# Supplementary note: sequential substitutions in a minibinder against a DUF4829 domain-containing protein

The target is a DUF4829 domain-containing protein from *Romboutsia*; the sequence shown may be one domain of it.

Target sequence: MLIFSFLATIKSEGIEKNDSSREVVNEYFNSINKKDISKINQIITDQDETNLLSSKLNYIDKITLKSLERETNNSLLKSYTKYSKKSIDNIRIYKVKYKIDYTTPKNINNTYESWIYLCRDNHSSKWLIDVFDM

Starting binder sequence, the first incumbent: MSERTRRAYERLLEALERYGFAPSMLEEIDAILRSRDPRRRARRRRRFQLLAGGIPFAKPLDELEDLAADLVRAVYA

Predicted structure:
Amino acid sequence: MLIFSFLATIKSEGIEKNDSSREVVNEYFNSINKKDISKINQIITDQDETNLLSSKLNYIDKITLKSLERETNNSLLKSYTKYSKKSIDNIRIYKVKYKIDYTTPKNINNTYESWIYLCRDNHSSKWLIDVFDM
Amino acid sequence: MSERTRRAYERLLEALERYGFAPSMLEEIDAILRSRDPRRRARRRRRFQLLAGGIPFAKPLDELEDLAADLVRAVYA
Repeated sequence: MLIFSFLATIKSEGIEKNDSSREVVNEYFNSINKKDISKINQIITDQDETNLLSSKLNYIDKITLKSLERETNNSLLKSYTKYSKKSIDNIRIYKVKYKIDYTTPKNINNTYESWIYLCRDNHSSKWLIDVFDM
Repeated sequence: MSERTRRAYERLLEALERYGFAPSMLEEIDAILRSRDPRRRARRRRRFQLLAGGIPFAKPLDELEDLAADLVRAVYA
């Protein structure tokens, strides 16, 4: 009811539990816009994907993250734990909506929905993006 | 490029659009088709399913692989 209490709740949710994994996703999209390949390499698991990503960045004028929601579907979580060979505590899945403004405009839908899969080796390790393709 | 090749390519792109996939998913399908090792191929198929939302819908992947194989045959012919 009090606006102060509402604002404190928003801050608490935004800061606490998913900050590092959510921040890694935000950093990824920010780094695409800055064309910062070095930063992208720091936050993905597959360093060999950098060359392919670099060529894709030439065709992207701007990418805008429209929504970022924690995915909790048990079937998807189970599938990714099996794929990554990581425990449930060391994976995170986000459903994303994003828009790509291409350097050569097209008359087609340029808004996409996809899933981003993150993993870490243990509780002390940083989150890395493992499965995503734009 | 032959008319057969163009039509096969267009059918594949139309299928990707119908399922709401970005054009980059074509690269993932290509990786599946190029994988001669069954274990690597199976891993690539699981990766594609994750990219598509991990849902137990095998039909989109089967259809996309069939369309991509048709494209390869058209190019080779």

The binding outcomes below are judged from the interfaces of modelled structures, so structures and outcomes alike are computed, not measured.

## Round 1: L50M

The substitution replaces binder Leu50, on helix 3, with Met. In the incumbent, Leu50 lies against target Tyr80, Tyr83, Tyr117 and Val131, and its backbone hydrogen-bonds to Tyr117.

L50M is predicted to be strongly deleterious, and the incumbent stays. The model no longer places the binder with confidence, so no new contacts can be read. Met is also hydrophobic and of similar size, so lost greasiness is an unlikely cause; the contacts do not explain the result.

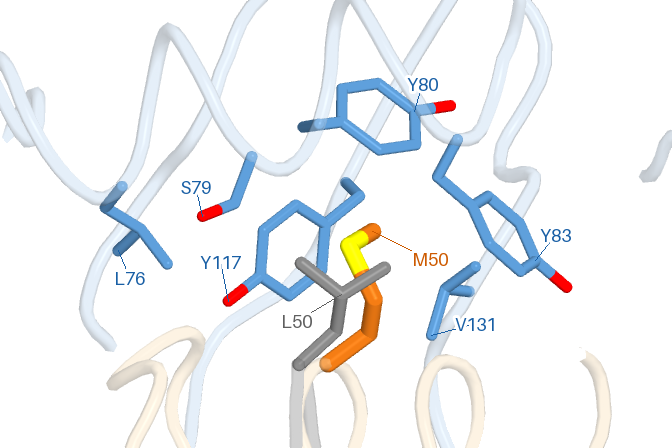
Close-up of L50M laid onto the earlier design's pose, with the old side chain in gray, the new one in orange and target residues, including Tyr83, Tyr117 and Val131, in blue. The close-ups each come from a single predicted structure, whose polar contacts are dashed; the text counts only contacts that most of the models share.

## Round 2: A22W

Binder Ala22 sits in the loop before helix 2, where its small side chain rests on target Tyr112. The substitution puts Trp there, a far larger aromatic residue.

Predicted binding is reduced, and the design is not carried forward. Trp22 makes only marginal contact with Tyr112, less than Ala22 does. A likely reason is size: the large ring may not fit where the small residue did.

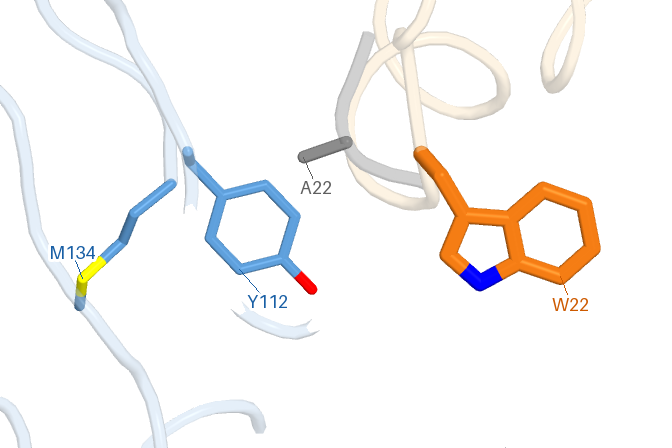
Close-up of A22W with target Tyr112 and Met134.

## Round 3: R47Y/L50A

Two helix 3 residues change together. Binder Arg47 lies along target Tyr83 and Val131, while Leu50 covers Tyr80, Tyr83, Tyr117 and Val131 and hydrogen-bonds through its backbone to Tyr117. Tyr replaces the first and Ala the second.

The predicted effect is strongly negative, and the incumbent is kept. The binder has no reliable modelled placement. R47Y removes a positive charge and L50A removes hydrophobic bulk; either loss could contribute, but the pair cannot be separated here.

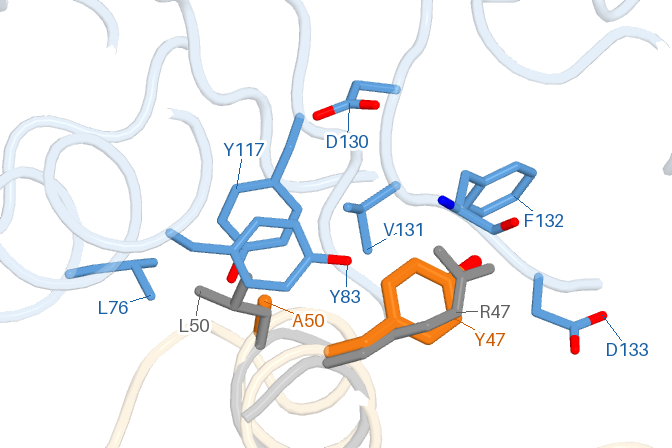
Close-up of R47Y/L50A laid onto the earlier design's pose, with target residues including Tyr83, Tyr117, Asp130 and Val131.

## Round 4: L50F

Here binder Leu50 alone becomes Phe, exchanging a branched aliphatic side chain for a larger aromatic one. Its surroundings are as before: target Tyr80, Tyr83, Tyr117 and Val131, plus the backbone hydrogen bond to Tyr117.

Binding is predicted to be severely impaired, so the incumbent remains. The prediction gives no dependable interface to inspect. Phe may be too bulky for this site, although neighboring tyrosines might have seemed to welcome another ring.

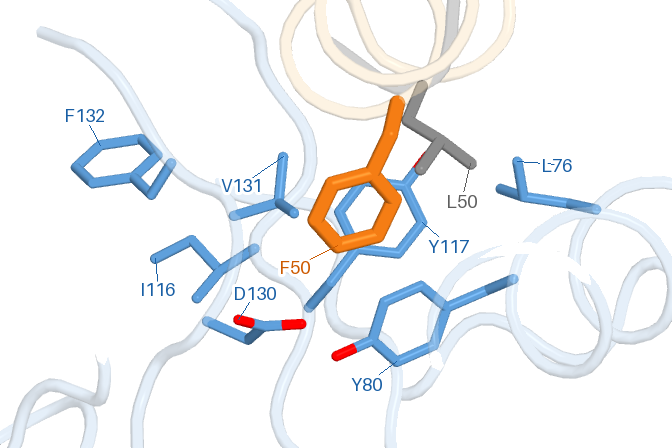
Close-up of L50F laid onto the earlier design's pose, with target residues including Tyr80, Tyr117 and Val131.

## Round 5: L51F

Next along helix 3, binder Leu51 contacts target Val131, Phe132 and Asp133. The substitution again trades Leu for the larger, aromatic Phe.

L51F is predicted to be strongly deleterious, leaving the incumbent in place. Confidence in the modelled complex is lost, and with it any readable contact for Phe51. Extra bulk is a plausible cause, since both residues are hydrophobic.

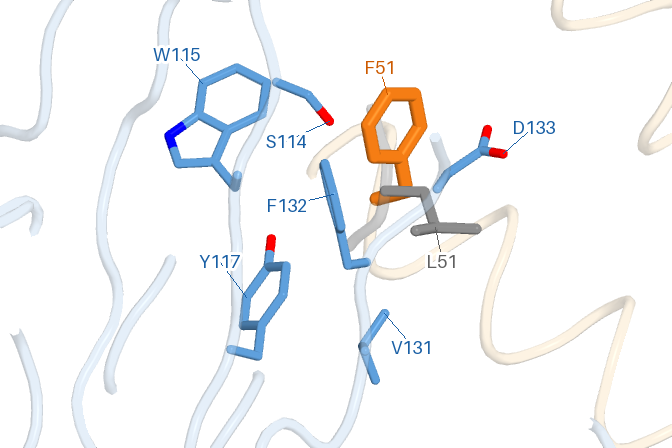
Close-up of L51F with target residues including Val131, Phe132 and Asp133.

## Round 6: R47F

Binder Arg47 changes on its own, to Phe. In the incumbent, the long Arg side chain lies against target Tyr83 and Val131; Phe could in principle offer hydrophobic contact to both, but carries no charge.

Predicted binding is greatly reduced, and the substitution is dropped. No trustworthy pose emerges. Loss of the positive charge may matter, because hydrophobic character alone evidently does not preserve the predicted interface.

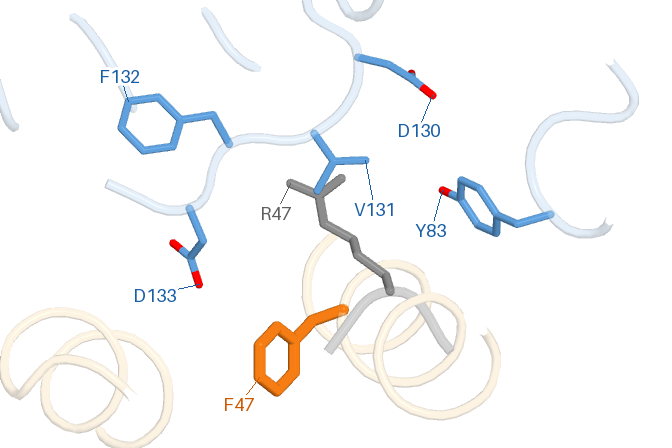
Close-up of R47F with target residues including Tyr83, Asp130 and Val131.

## Round 7: R43W/L50V

Binder Arg43, at the start of the contacting stretch of helix 3, touches target Tyr83 and becomes Trp. Leu50, with its contacts to Tyr80, Tyr83, Tyr117 and Val131 and its backbone hydrogen bond to Tyr117, becomes the smaller Val.

The pair is predicted to be strongly deleterious; the incumbent is unchanged. Neither new residue has a reliably modelled contact. Position 43 loses a charge and position 50 loses some bulk, but the round cannot say which matters more.

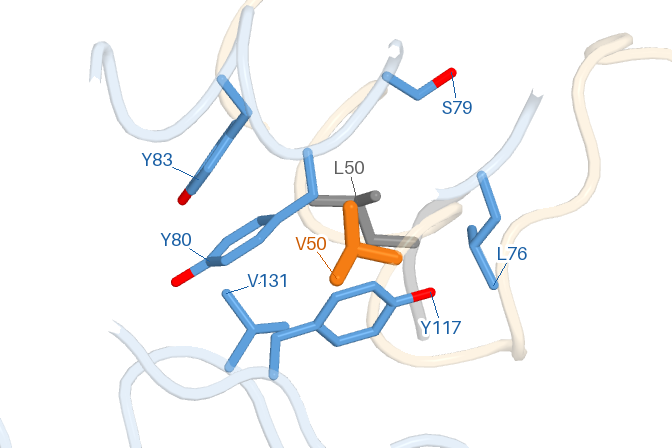
Close-up of L50V laid onto the earlier design's pose, with target residues including Tyr80, Tyr83, Tyr117 and Val131.

## Round 8: S24L

Binder Ser24, near the start of helix 2, is small and polar. It makes only slight contact with target Lys56, Asp133 and Met134. Leu is larger and hydrophobic.

The predicted effect is strongly negative, and the incumbent carries on. The complex is no longer modelled with confidence. A greasy side chain beside Lys56 and Asp133 is a poor match in polarity, which may contribute, as may its added size.

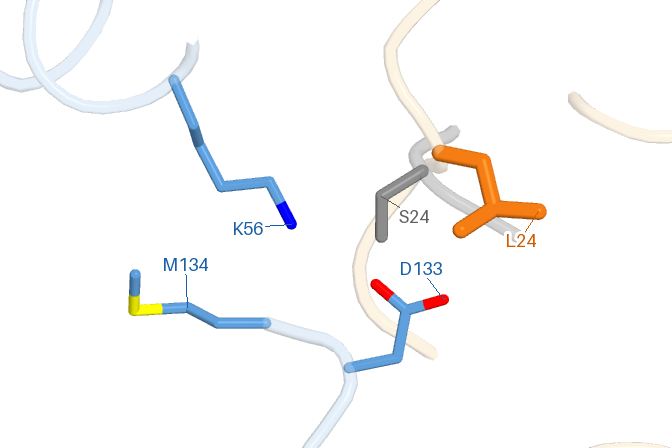
Close-up of S24L with target Lys56, Asp133 and Met134.

## Round 9: R46T

Binder Arg46 belongs to a run of five arginines on helix 3 and lies against target Tyr83. Thr is shorter and uncharged, though still polar.

R46T is predicted to be beneficial and becomes the new incumbent. Thr46 keeps the contact with Tyr83. The gain may come from relieving some of the repulsion within the arginine-rich stretch, without giving up that contact.

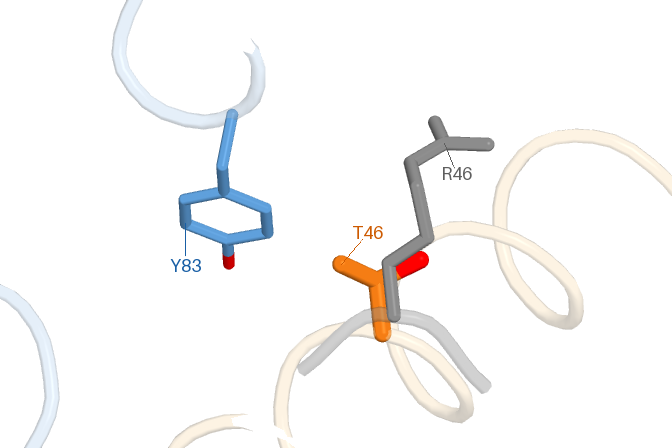
Close-up of R46T with target Tyr83.

## Round 10: E28P/L50I

Binder Glu28, on helix 2, lies against target Asp133, placing two negative charges close together. It becomes Pro. On helix 3, Leu50 becomes its isomer Ile; the Leu contacts Tyr80, Tyr83, Tyr117 and Val131 and has its backbone hydrogen bond to Tyr117.

Predicted binding is drastically reduced, so the R46T design remains the incumbent. The new residues have no dependable placement. Pro generally disfavors the interior of a helix, a possible factor at position 28, but the effect of L50I is not isolated.

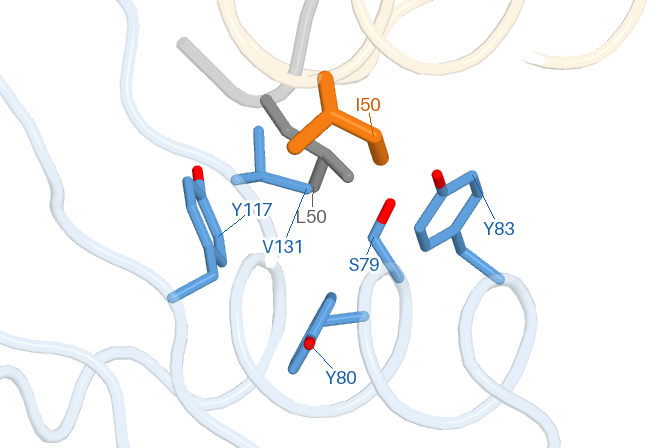
Close-up of L50I with target residues including Tyr80, Tyr83, Tyr117 and Val131.

## Round 11: A22P/E27D

Binder Ala22 still rests on target Tyr112 and becomes Pro. Glu27, on helix 2, forms a salt bridge with target Lys56 but also sits near the like-charged Asp133; it becomes Asp, which has the same charge on a shorter side chain.

The pair is predicted to improve binding and is carried forward. Pro22 contacts both Tyr112 and Met134. Asp27 keeps the salt bridge and is no longer listed close to Asp133, so less repulsion may help. Elsewhere, binder Leu50 gains contact with Ser79 while Pro23 loses Tyr112. Credit cannot be divided between the two substitutions.

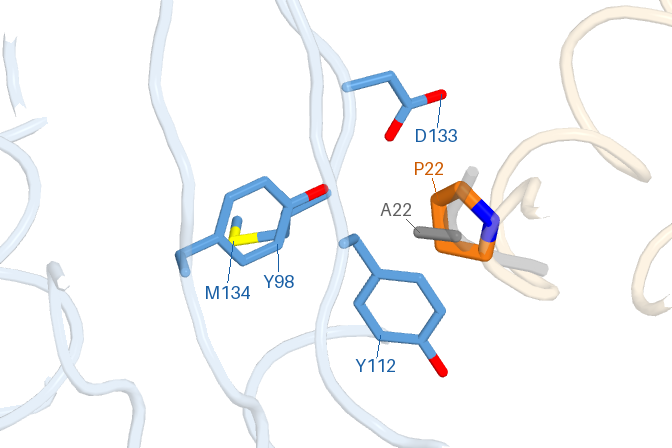
Close-up of A22P with target Tyr98, Tyr112, Asp133 and Met134.

## Round 12: E17Q/D27Q

Both substitutions exchange an acidic residue for neutral Gln. Binder Glu17, on helix 1, has no steady target contact, whereas Asp27 holds the salt bridge with target Lys56.

Predicted binding is reduced, and the incumbent stands. Gln17 has only a glancing contact with Asn107, and Gln27 only a weak one with Lys56. Losing the charge pairing at position 27 is the likelier reason, though the two changes were made together.

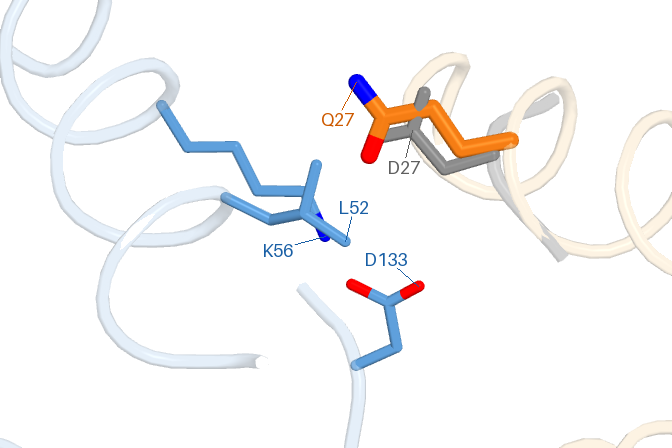
Close-up of D27Q with target Leu52, Lys56 and Asp133.

## Round 13: D27S/L50F

Binder Asp27, paired with target Lys56, becomes the small, neutral Ser. Leu50, now in contact with Ser79, Tyr80, Tyr83 and Tyr117 and still hydrogen-bonded through its backbone to Tyr117, becomes Phe.

The predicted effect is strongly negative; neither substitution is kept. The modelled interface is unreliable. The outcome matches that of L50F alone in an earlier background, so the bulk of Phe may again be at fault, but any contribution from D27S remains unknown.

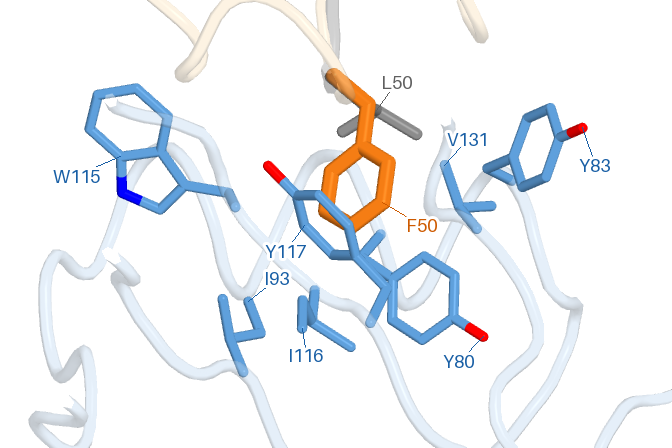
Close-up of L50F laid onto the earlier design's pose, with target residues including Tyr80, Tyr83, Tyr117 and Val131.

## Round 14: E28S

Binder Glu28 remains close to target Asp133, negative beside negative. The substitution replaces it with Ser, which is smaller, polar and neutral.

E28S is predicted to be beneficial and joins the incumbent. Ser28 hydrogen-bonds to both Lys56 and Asp133, so a likely reason is that repulsion gives way to compatible polarity. Nearby, binder Pro22 gains Ile100, Pro23 gains Tyr102 and Ser24 gains Tyr59. In exchange, Arg43 loses its contact with Tyr83 and its hydrogen bond to that residue's backbone, and Leu50 loses Ser79.

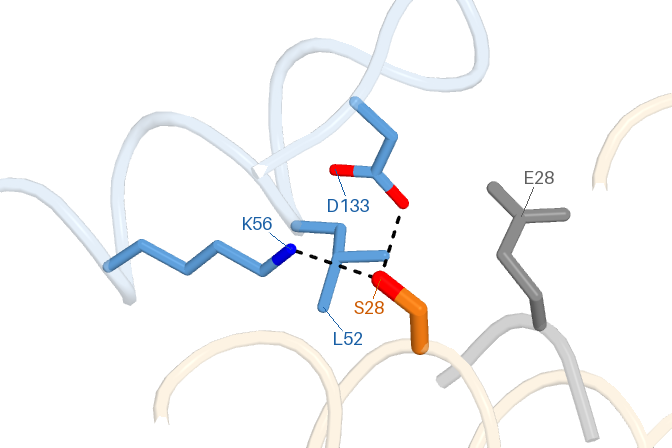
Close-up of E28S with target Leu52, Lys56 and Asp133.

## Round 15: G20T

Binder Gly20, in the loop between helices 1 and 2, just reaches target Tyr112. Thr adds a branched, polar side chain.

Binding is predicted to be severely impaired, and the incumbent is retained. Thr20 has light contacts with Asn109, Thr111, Tyr112 and Glu113, but the binder settles differently on the target. The contacts of Pro22 with Ile100, Pro23 with Tyr102 and Ser24 with Tyr59 disappear, while the Asp27 salt bridge with Lys56 returns. The loop may have little room for a side chain larger than that of Gly.

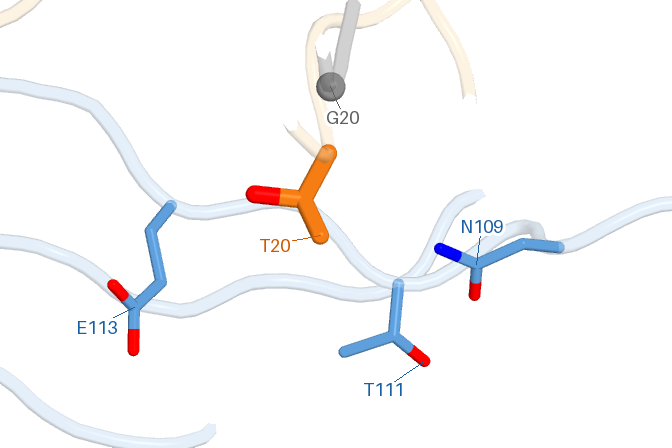
Close-up of G20T with target Asn109, Thr111 and Glu113.

## Round 16: F21Q/L51A

Binder Phe21, in the same loop, has slight contact with target Tyr112 and becomes polar Gln. Leu51 touches Phe132 and Asp133, and its backbone hydrogen-bonds to Ser114; it becomes the much smaller Ala.

Predicted binding is improved, and both substitutions enter the incumbent. Gln21 still only grazes Tyr112. Ala51 keeps Phe132 and the backbone hydrogen bond to Ser114, and adds one between its backbone and that of Trp115; Leu50 regains Ser79. A smaller residue at 51 may allow a closer fit, but the share due to F21Q is unknown.

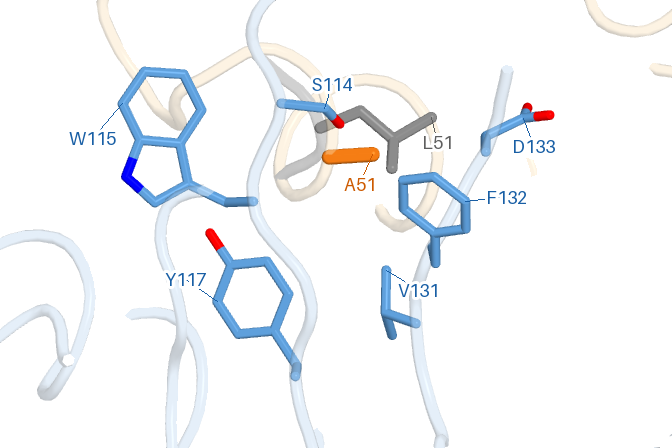
Close-up of L51A with target residues including Ser114, Trp115 and Phe132.

## Round 17: D27F/R43F

Binder Asp27 now hydrogen-bonds to target Tyr59, and Arg43 forms a salt bridge with target Asp46. Both become Phe, replacing two charges with aromatic rings.

The pair is predicted to be strongly deleterious, so the incumbent holds. Phe27 does contact Ser55, Lys56 and Tyr59, and Phe43 contacts Tyr83. However, the salt bridge and hydrogen bond are gone, as are Ser24's contact with Tyr59 and Arg47's contact and hydrogen bond with Tyr83. Added hydrophobic contact apparently does not repay the lost polar ones.

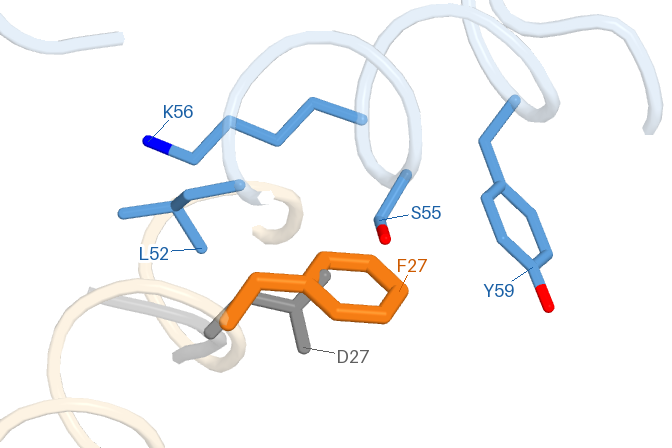
Close-up of D27F with target Leu52, Ser55, Lys56 and Tyr59.

## The final design

The overall best is the design from round 16, carrying A22P, E27D, E28S, R46T, F21Q and L51A. Its predicted binding is greatly improved over the start, with a confidently modelled interface.

Final binder sequence: MSERTRRAYERLLEALERYGQPPSMLDSIDAILRSRDPRRRARRRTRFQLAAGGIPFAKPLDELEDLAADLVRAVYA

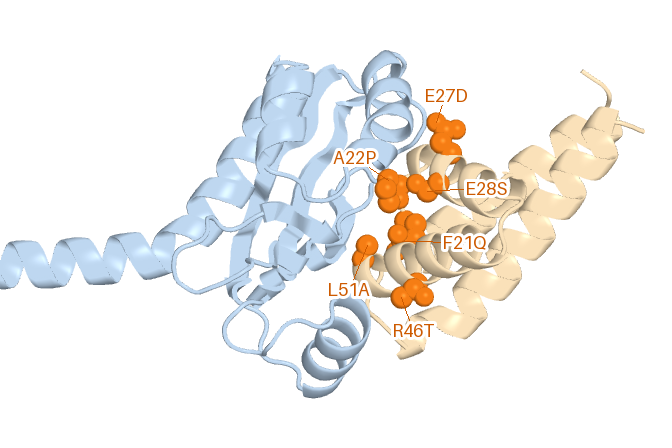
The whole final complex, with the target in pale blue, the binder in pale orange and side chains that differ from the start as orange spheres.

## What this target wants from a binder

The predictions favor Leu at binder position 50, set among target Ser79, Tyr83, Tyr117 and Val131. Met and Phe each fail alone; Ala, Val and Ile fail only in company, so their individual effects remain open. Next door, position 51 favors a small residue: Phe alone is strongly unfavorable, while Ala succeeds alongside F21Q.

Around these residues, the predictions favor well-placed charge. Arg47 reaches target Tyr83, Val131 and Asp130, and replacing it with Phe alone is costly. Arg43 pairs with Asp46, though its replacements were tested only in pairs. Arg44 pairs with Glu49 but was never varied. More arginine is not always better, since Thr is preferred at 46 against Tyr83.

On helix 2, small polar residues suit the area near Lys56, Tyr59 and Asp133. Ser24 should not become Leu, and Ser28 is favored over Glu, whose negative charge faces Asp133. Asp27 is the best residue seen at its position, but every test there included another substitution. In the preceding loop, Gly20 is favored over Thr, and position 22 does better with compact Pro, tested with E27D, than with bulky Trp.

Overall, the predictions favor a precise aliphatic contact at 50, arginines facing acidic residues and compact polar groups on helix 2. They advise against oversized aromatics at these positions and against negative charge beside Asp133.